Side-chain requirements of a minibinder against a bacterial BRCT domain-containing protein

The surface covered by the binder lies where several β-strands of the target, a bacterial BRCT domain-containing protein, meet the surrounding loops and helices. Hydrophobic side chains and an arginine project from the strands, with acidic residues close by. The binder is a helical minibinder of 94 residues. All structures described here come from modelling, and the effects on binding are computed from those models rather than measured.

Target sequence: MGEKIHYEMTGSPKEAGFNAKADLIKHLESFGYVKDDMSGEGYGVSPEKACDLLVTDSYDSKSSKMQKARKWGIRIVTYQDLLDELD

Starting binder sequence: EERAAELLLRIAEVVRREGPRAAAELIREFRDLARDVGEERVRRLERAAERGDIADLLFYMRYIVRREMPEASEEIRREVLRAIYRVRDELRRQ

Predicted structure:
Amino acid sequence: MGEKIHYEMTGSPKEAGFNAKADLIKHLESFGYVKDDMSGEGYGVSPEKACDLLVTDSYDSKSSKMQKARKWGIRIVTYQDLLDELD
Amino acid sequence: EERAAELLLRIAEVVRREGPRAAAELIREFRDLARDVGEERVRRLERAAERGDIADLLFYMRYIVRREMPEASEEIRREVLRAIYRVRDELRRQ
């Protein structure tokens, strides 16, 4: 019923209960979330195709993806908070 | 669906002119009127506006357009999405 939600990952999902990213990716597909490479409007991507959120292991992360998400105004959520939000 | 699109465009305009916190009252009106469609997302939208959290606010507006307006035309969806993205771009320049 609607379009898919596009996300990117940084950090490790282990503390949220997933030892492998592939297991989490499969799990999130059941909720209509699809893993894509991170893209933003300032990266030459149209608004319709821009990444919807970045999933991280810490709000304090200093990864390059975190910096891009803040620069591009992409939502940042932790693995645990996203899983709690979905169920 | 056309009413939801109209409300999202109004919300985008208020956020653009007055900032995310100013939109909270309008979002409450949306929640009351759109109770059966996207109620949980609208509640999260309201919370984001009250907190001044622009990234969350814009995410939930996009979520509603993409997932909770299934009968809206594609042209209407694109119009609302473009208005939402303009809000982000303008606020970044402030």
């Amino acid at each position: 019923m609607g379009e898919k939600i596009h996300y990117e990952m940084t950090g490790s999902p282990k503390e949220a209960g997933f030892n492998a990213k592939a297991d989490l990716i499969k799990h999130l597909e059941s909720f209509g979330y699809v893993k894509d490479d991170m893209s933003g409007e300032g990266y030459g991507v149209s608004p319709e195709k821009a990444c919807d959120l970045l999933v991280t292991d810490s709000y304090d992360s200093k990864s390059s993806k975190m910096q891009k998400a803040r620069k591009w105004g992409i939502r940042i959520v932790t693995y645990q908070d996203l899983l709690d939000e979905l169920d | 669906e056309e009413r939801a699109a109209e409300l999202l465009l109004r919300i985008a305009e208020v956020v653009r002119r007055e900032g995310p916190r100013a939109a909270a009252e309008l979002i409450r009106e949306f929640r009351d009127l759109a109770r059966d469609v996207g109620e949980e997302r609208v509640r999260r939208l309201e919370r984001a506006a009250e907190r001044g959290d622009i990234a969350d606010l814009l995410f939930y507006m996009r979520y509603i357009v993409r997932r909770e307006m299934p009968e809206a035309s594609e042209e209407i969806r694109r119009e609302v999405l473009r208005a939402i993205y303009r809000v982000r771009d303008e606020l970044r320049r402030q």

In the starting model, helix 4 of the binder supplies most of the interface. Its Phe59 rests against target Ile5, Asp52, Leu53 and Arg75, while its Asp56 and Tyr60 also engage that arginine. Binder Arg62 and Arg66 form salt bridges with target Asp52, and helices 3 and 5 add contacts on the flanks. Each variant is made from, and compared with, the best design found up to that point, called the working design.

(1) The first variant combines Gly38Ser with Arg66Trp and is favored by the calculation. In helix 4, binder Arg66 forms salt bridges with target Glu3 and Asp52; the tryptophan gives these up and lies against target Gly2 and Glu3. The binder also shifts, bringing its Ala55 against target Gly73 and Ile74. A broad ring may cover the target's N-terminal loop better than a flexible, charged chain does. Binder position 38, in a loop, has no lasting target contact with either residue, but an indirect contribution cannot be excluded. Both mutations enter the working design.

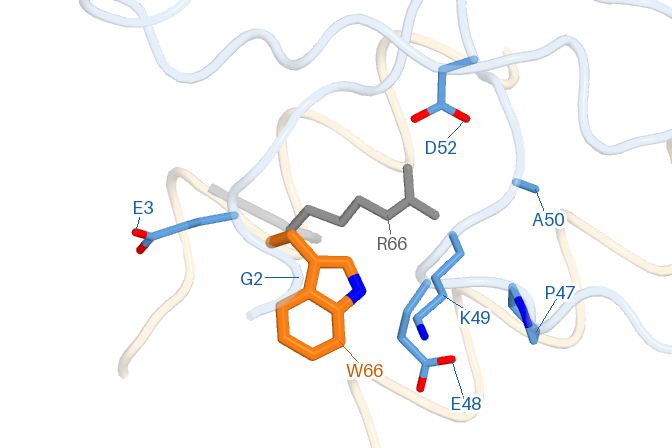
Binder Arg66Trp near target Gly2, Glu3 and Asp52, with the old side chain in gray, the new one in orange and target residues in blue. Only one of the repeated predictions is pictured each time, with dashes for its possible hydrogen bonds; the discussion ignores those that don't recur across predictions.

(2) Arg62Lys and Leu91Ile together are predicted to be advantageous. Lysine at position 62 of helix 4 preserves the salt bridge to target Asp52, although the arginine's hydrogen bond to the backbone of target Lys4 is absent from this model. In helix 5, isoleucine retains the leucine's contact with target Trp72 and also reaches target Gly73. Each mutation conserves the chemistry of its site, so the gain may come from a closer fit at either one. The pair is carried forward.

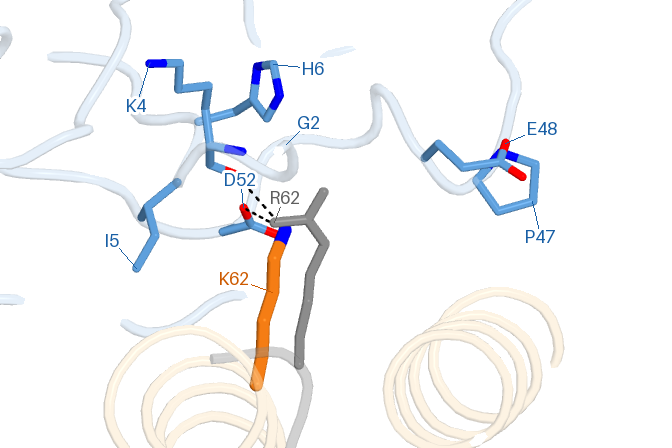
Binder Arg62Lys with target Lys4, Ile5, Asp52 and neighboring residues.

(3) Tyr60Trp, introduced alone, is favored by the calculation. The tyrosine in binder helix 4 hydrogen-bonds to target Arg75 and Glu85 and leans on the arginine. Tryptophan forgoes those bonds but lies against both side chains, and the adjacent binder Phe59 gains contact with target Tyr33. Aromatic rings associate well with arginine, and the result suggests that wider coverage of this charged pair is worth more than the tyrosine's hydrogen bonds. Trp60 joins the working design.

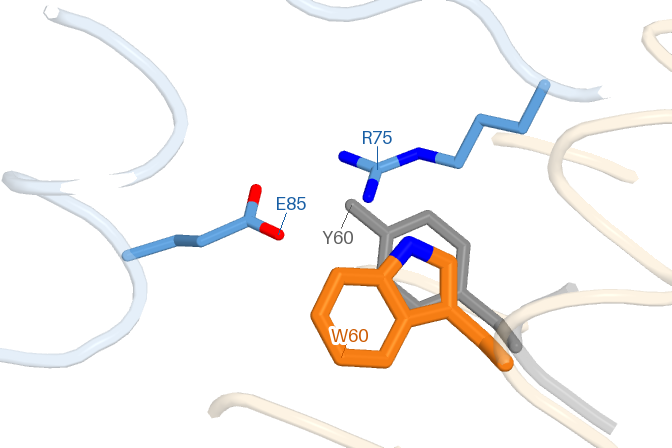
Binder Tyr60Trp beside target Arg75 and Glu85.

(4) The single mutation Arg88Asn is predicted to be damaging. In the working design, Arg88 reaches from binder helix 5 to form a salt bridge with target Asp52 and a hydrogen bond to the backbone of target Cys51. The shorter, neutral asparagine makes neither and only grazes target Trp72 and Gly73. Contacts also lapse in helix 4, including that of binder Phe59 with target Tyr33. Length and positive charge both seem useful for reaching this acidic loop, and Arg88 is retained.

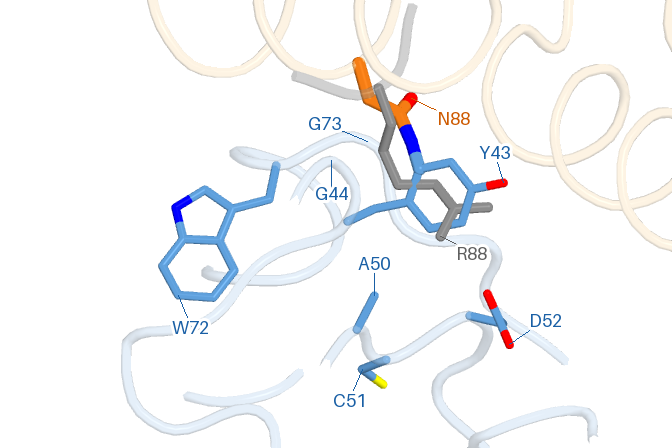
Binder Arg88Asn with target Cys51, Asp52, Trp72 and Gly73 among the surrounding residues.

(5) Pairing Ala55Gln with Ile91Trp gives a variant that the calculation disfavors. Binder Ala55, in helix 4, fits against target Gly73, Ile74 and Arg75, whereas glutamine loses the contact with Ile74. Tryptophan at binder position 91 meets target Gly73 instead of Trp72. The binder moves, and its Arg88 no longer pairs with target Asp52. Two enlarged side chains beside the same target loop plausibly push the helices out of place, though their separate effects are unknown. Neither is adopted.

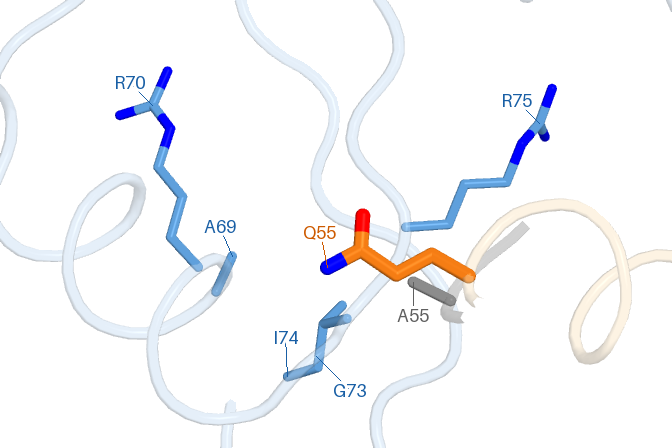
Binder Ala55Gln next to target Gly73, Ile74 and Arg75.

(6) Asp56Trp with Ile91Met is predicted to be severely damaging. In the working design, Asp56 of binder helix 4 forms a salt bridge with target Arg75, and binder Ile91 touches target Trp72. The variant cannot be placed reliably on the target, so its new contacts are unknown. Exchanging a small counter-charge for a bulky ring is the more drastic change and a plausible cause, but the methionine may share responsibility. The working design is unchanged.

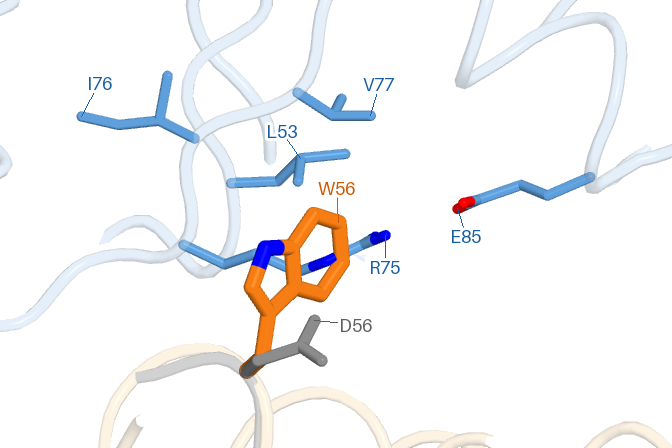
Binder Asp56Trp near target Leu53, Arg75 and Glu85, with the variant laid onto the earlier design's pose.

(7) The calculation strongly disfavors Phe59Trp. Binder Phe59 occupies the center of the interface, among target Ile5, Tyr33, Asp52, Leu53 and Arg75. Tryptophan touches the very same residues, so its own contacts do not explain so large a penalty. Farther along helix 4, however, binder Lys62 loses a hydrogen bond that it makes to the backbone of target Lys4 in the working design, and binder Trp66 parts from target Gly2. One inference is that the site closely matches a phenyl ring and that anything larger disturbs the seating of the helix. Phenylalanine stays.

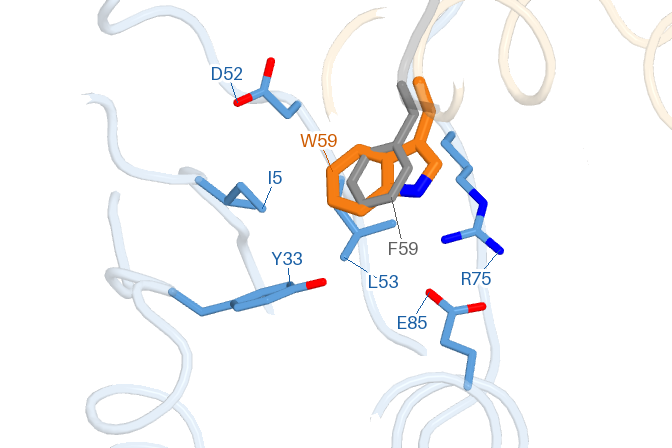
Binder Phe59Trp among target Ile5, Tyr33, Asp52, Leu53, Arg75 and Glu85.

(8) A variant carrying Trp60Asp and Arg67Trp is heavily disfavored by the calculation. Aspartate at binder position 60 makes no persistent target contact, leaving target Arg75 and Glu85 without their aromatic cover. Although it could in principle pair with the arginine, it is short and shares the charge of the glutamate. Later in helix 4, binder Arg67 gives up a hydrogen bond to the backbone of target Phe31, and its replacement settles against target Glu3 and Gly32. Either change could be costly, and both are discarded.

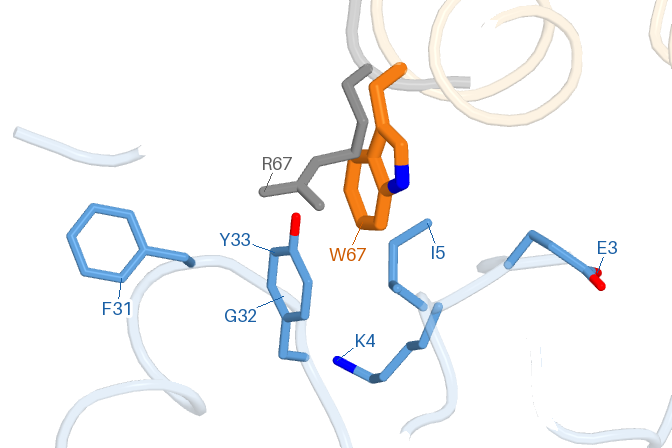
Binder Arg67Trp near target Glu3, Phe31, Gly32 and Tyr33.

(9) Trp60Asp, now combined with Arg88Asn, is again predicted to be very damaging. Binder Asp60 remains disengaged from the target. Binder Asn88 touches target Tyr43 and hydrogen-bonds to the backbone of target Trp72, in place of the arginine's links to target Cys51 and Asp52. New salt bridges, from binder Arg41 to target Glu85 and from binder Arg78 to target Glu48, do not make up the difference. Since Arg88Asn alone incurs a smaller penalty, the comparison points to a substantial cost from Trp60Asp. The working design keeps Trp60 and Arg88.

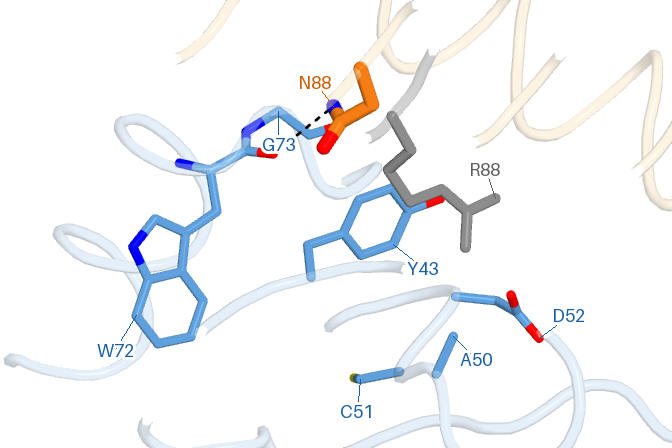
Binder Arg88Asn with target Tyr43, Cys51, Asp52, Trp72 and nearby residues.

(10) The calculation favors the combination of Val42Ile and Val87Ile. These positions lie in binder helices 3 and 5, and neither holds a steady contact with the target before or after mutation. The interface contacts therefore offer no explanation. Isoleucine adds one carbon while preserving the branched, hydrophobic character of valine, and it may fill space within the binder and steady the helices that face the target. Both isoleucines are taken into the working design.

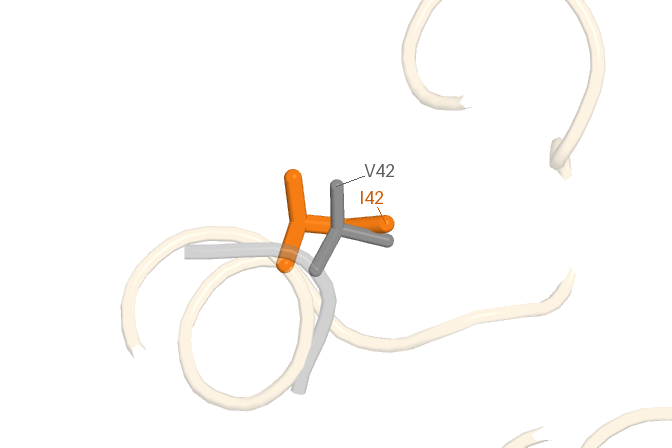
Binder Val42Ile, with no target residue close enough to be drawn.

(11) Arg67Val together with Arg92Gln is disfavored by the calculation. Valine cannot reproduce the hydrogen bond from binder Arg67 to the backbone of target Phe31, and it falls out of contact. In binder helix 5, glutamine still touches target Trp72, as Arg92 does, but lacks the positive charge that can interact with an aromatic face. Binder Tyr85 also loses contact with target Glu48. The penalty may arise at either mutated position, and both arginines are kept.

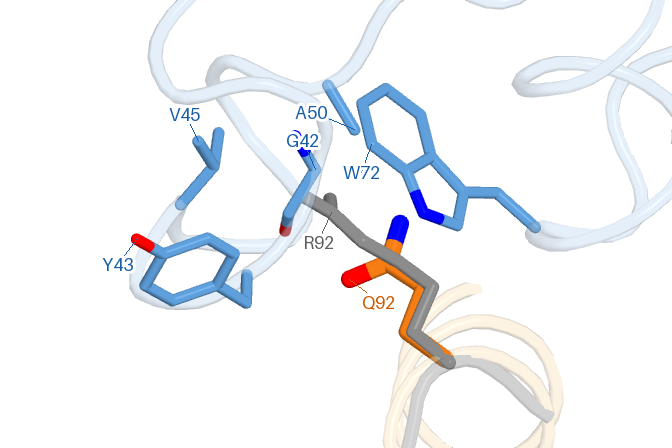
Binder Arg92Gln near target Tyr43, Ala50 and Trp72.

(12) Arg41Lys and Arg92Val, taken together, are predicted to be damaging. Arg41 of binder helix 3 hydrogen-bonds to the backbone of target Glu85, a residue the lysine scarcely reaches. Valine at binder position 92 maintains contact with target Trp72, while binder Lys62 loses its links to target Lys4 and Ile5. This variant and the preceding one both remove Arg92, which suggests that touching the tryptophan is insufficient and that arginine's charge or reach matters, although neither isolates the effect. The variant is set aside.

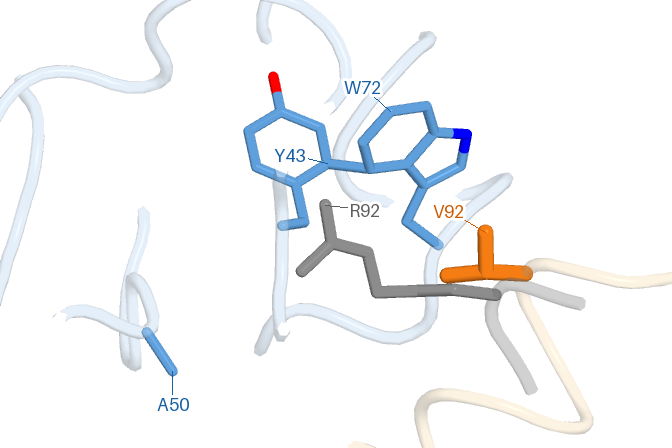
Binder Arg92Val with target Tyr43, Ala50 and Trp72.

(13) Arg41Gln with Tyr85Leu is predicted to be tolerated, leaving the modelled binding about the same. Binder Gln41 no longer engages target Glu85. In helix 5, binder Tyr85 hydrogen-bonds to target Glu3 and lies against target Pro47 and Glu48; leucine keeps the proline contact and otherwise meets target Gly42 and Ala50. The binder repositions, so that its Lys62 bonds to the backbone of target Pro47 and Glu48 while its Arg44 loses a salt bridge with target Glu85. Gains and losses appear to balance, and the working design stands.

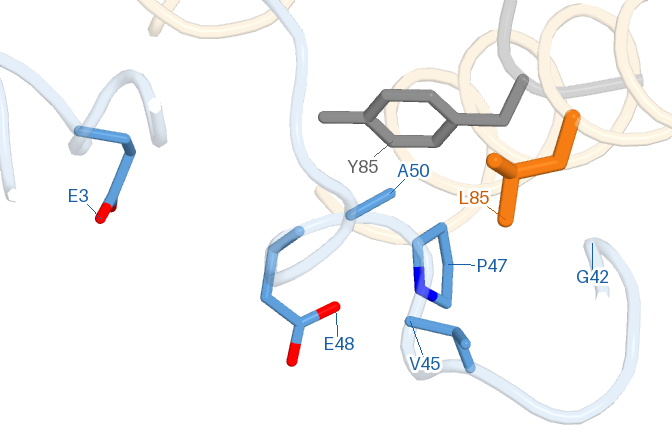
Binder Tyr85Leu near target Glu3, Gly42, Pro47, Glu48 and Ala50.

(14) For Ala55Val combined with Tyr63Gly, the predicted damage is large. Binder Val55 touches target Gly73, Ile74 and Arg75, just as alanine does. Binder Tyr63 only brushes target Tyr33, and glycine removes even that. Such small changes in contact do not account for the outcome. Glycine may destabilize helix 4, which carries the central interface, and the branched valine may crowd the target loop, but these possibilities cannot be separated. Neither mutation is carried forward.

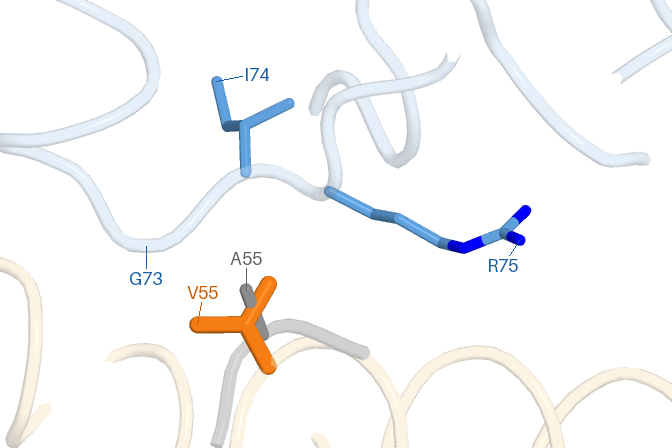
Binder Ala55Val against target Gly73, Ile74 and Arg75.

(15) The adjacent mutations Phe59Tyr and Trp60Gln are disfavored by the calculation. Binder Tyr59 remains against target Ile5, Leu53 and Arg75 and gains a hydrogen bond to target Tyr33, but loses contact with target Asp52. Binder Gln60 makes only marginal contact with target Arg75 and Glu85. The loss of aromatic coverage would fit the earlier results at position 60, although the added hydroxyl may also be unwelcome in the largely hydrophobic central site. Phe59 and Trp60 remain in place.

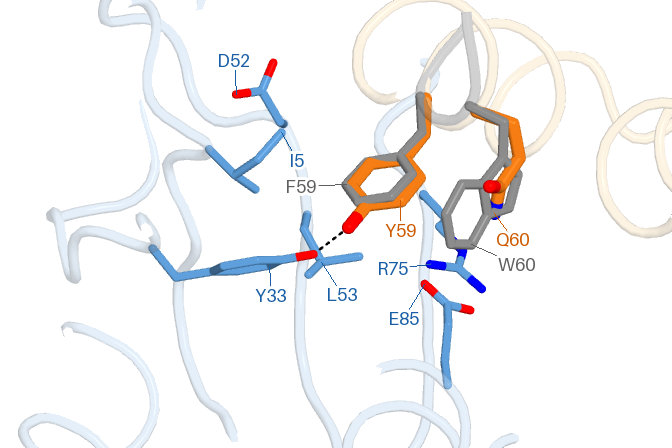
Binder Phe59Tyr and Trp60Gln with target Ile5, Tyr33, Asp52, Leu53, Arg75 and Glu85.

(16) Arg41Lys paired with Arg67Met is essentially neutral in the calculation. Binder Lys41 again makes little contact with target Glu85, and binder Met67 exchanges the arginine's hydrogen bond to the backbone of target Phe31 for contact with target Gly32. Both backbone bonds thus appear dispensable, at least when a long side chain remains at position 67. The tolerance of Lys41 here also adds weight to Arg92Val as the source of the penalty in variant 12. The working design is retained.

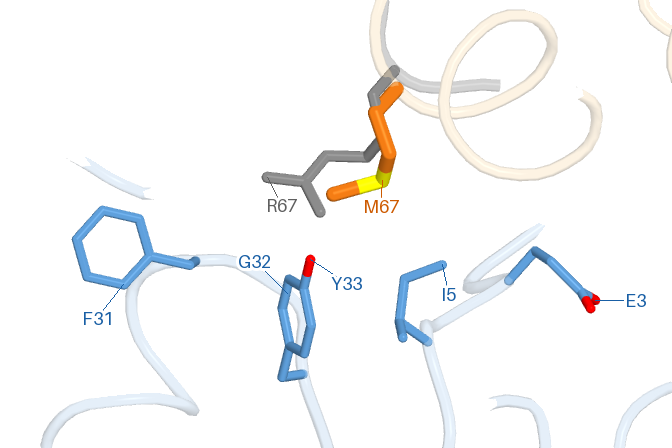
Binder Arg67Met near target Glu3, Phe31, Gly32 and Tyr33.

The best design overall is variant 10, which carries Gly38Ser, Val42Ile, Tyr60Trp, Arg62Lys, Arg66Trp, Val87Ile and Leu91Ile. The calculation favors it over the starting design by a wide margin, and its interface is modelled with confidence.

Final binder sequence: EERAAELLLRIAEVVRREGPRAAAELIREFRDLARDVSEERIRRLERAAERGDIADLLFWMKYIVWREMPEASEEIRREVLRAIYRIRDEIRRQ

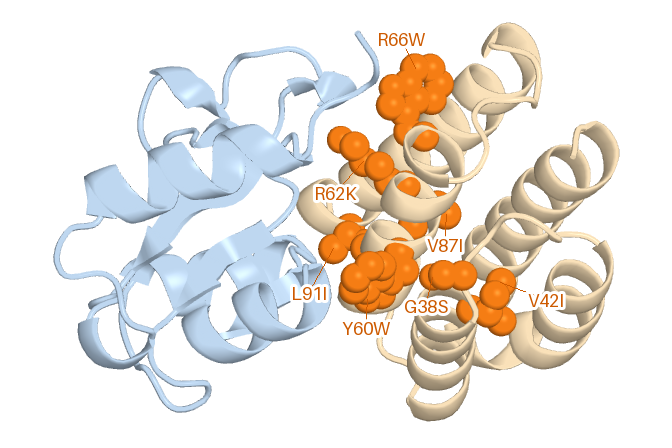
The whole final complex, with the target in pale blue, the binder in pale orange and the side chains that differ from the start as orange spheres.

For this target, the predictions favor an interface built around binder helix 4, with phenylalanine at position 59 against target Ile5, Tyr33 and Leu53, and tryptophan at position 60 across target Arg75 and Glu85. They also favor a long, positive side chain at binder position 88, directed at target Asp52. Evidence from paired mutations supports, less directly, binder Lys62 at that same aspartate, Asp56 opposite target Arg75, Trp66 over the target's N-terminal loop, and Ile91 and Arg92 against target Trp72. Isoleucines at binder positions 42 and 87 are favored as a pair without touching the target, while positions 41, 67 and 85 admit some variation.

The predictions argue against tryptophan at binder position 59, acidic or small polar residues at 60, and a short neutral residue at 88. With less certainty, they also discourage side chains larger than alanine at 55, bulky rings at 56 or 91, and glycine at 63 within the main binding helix.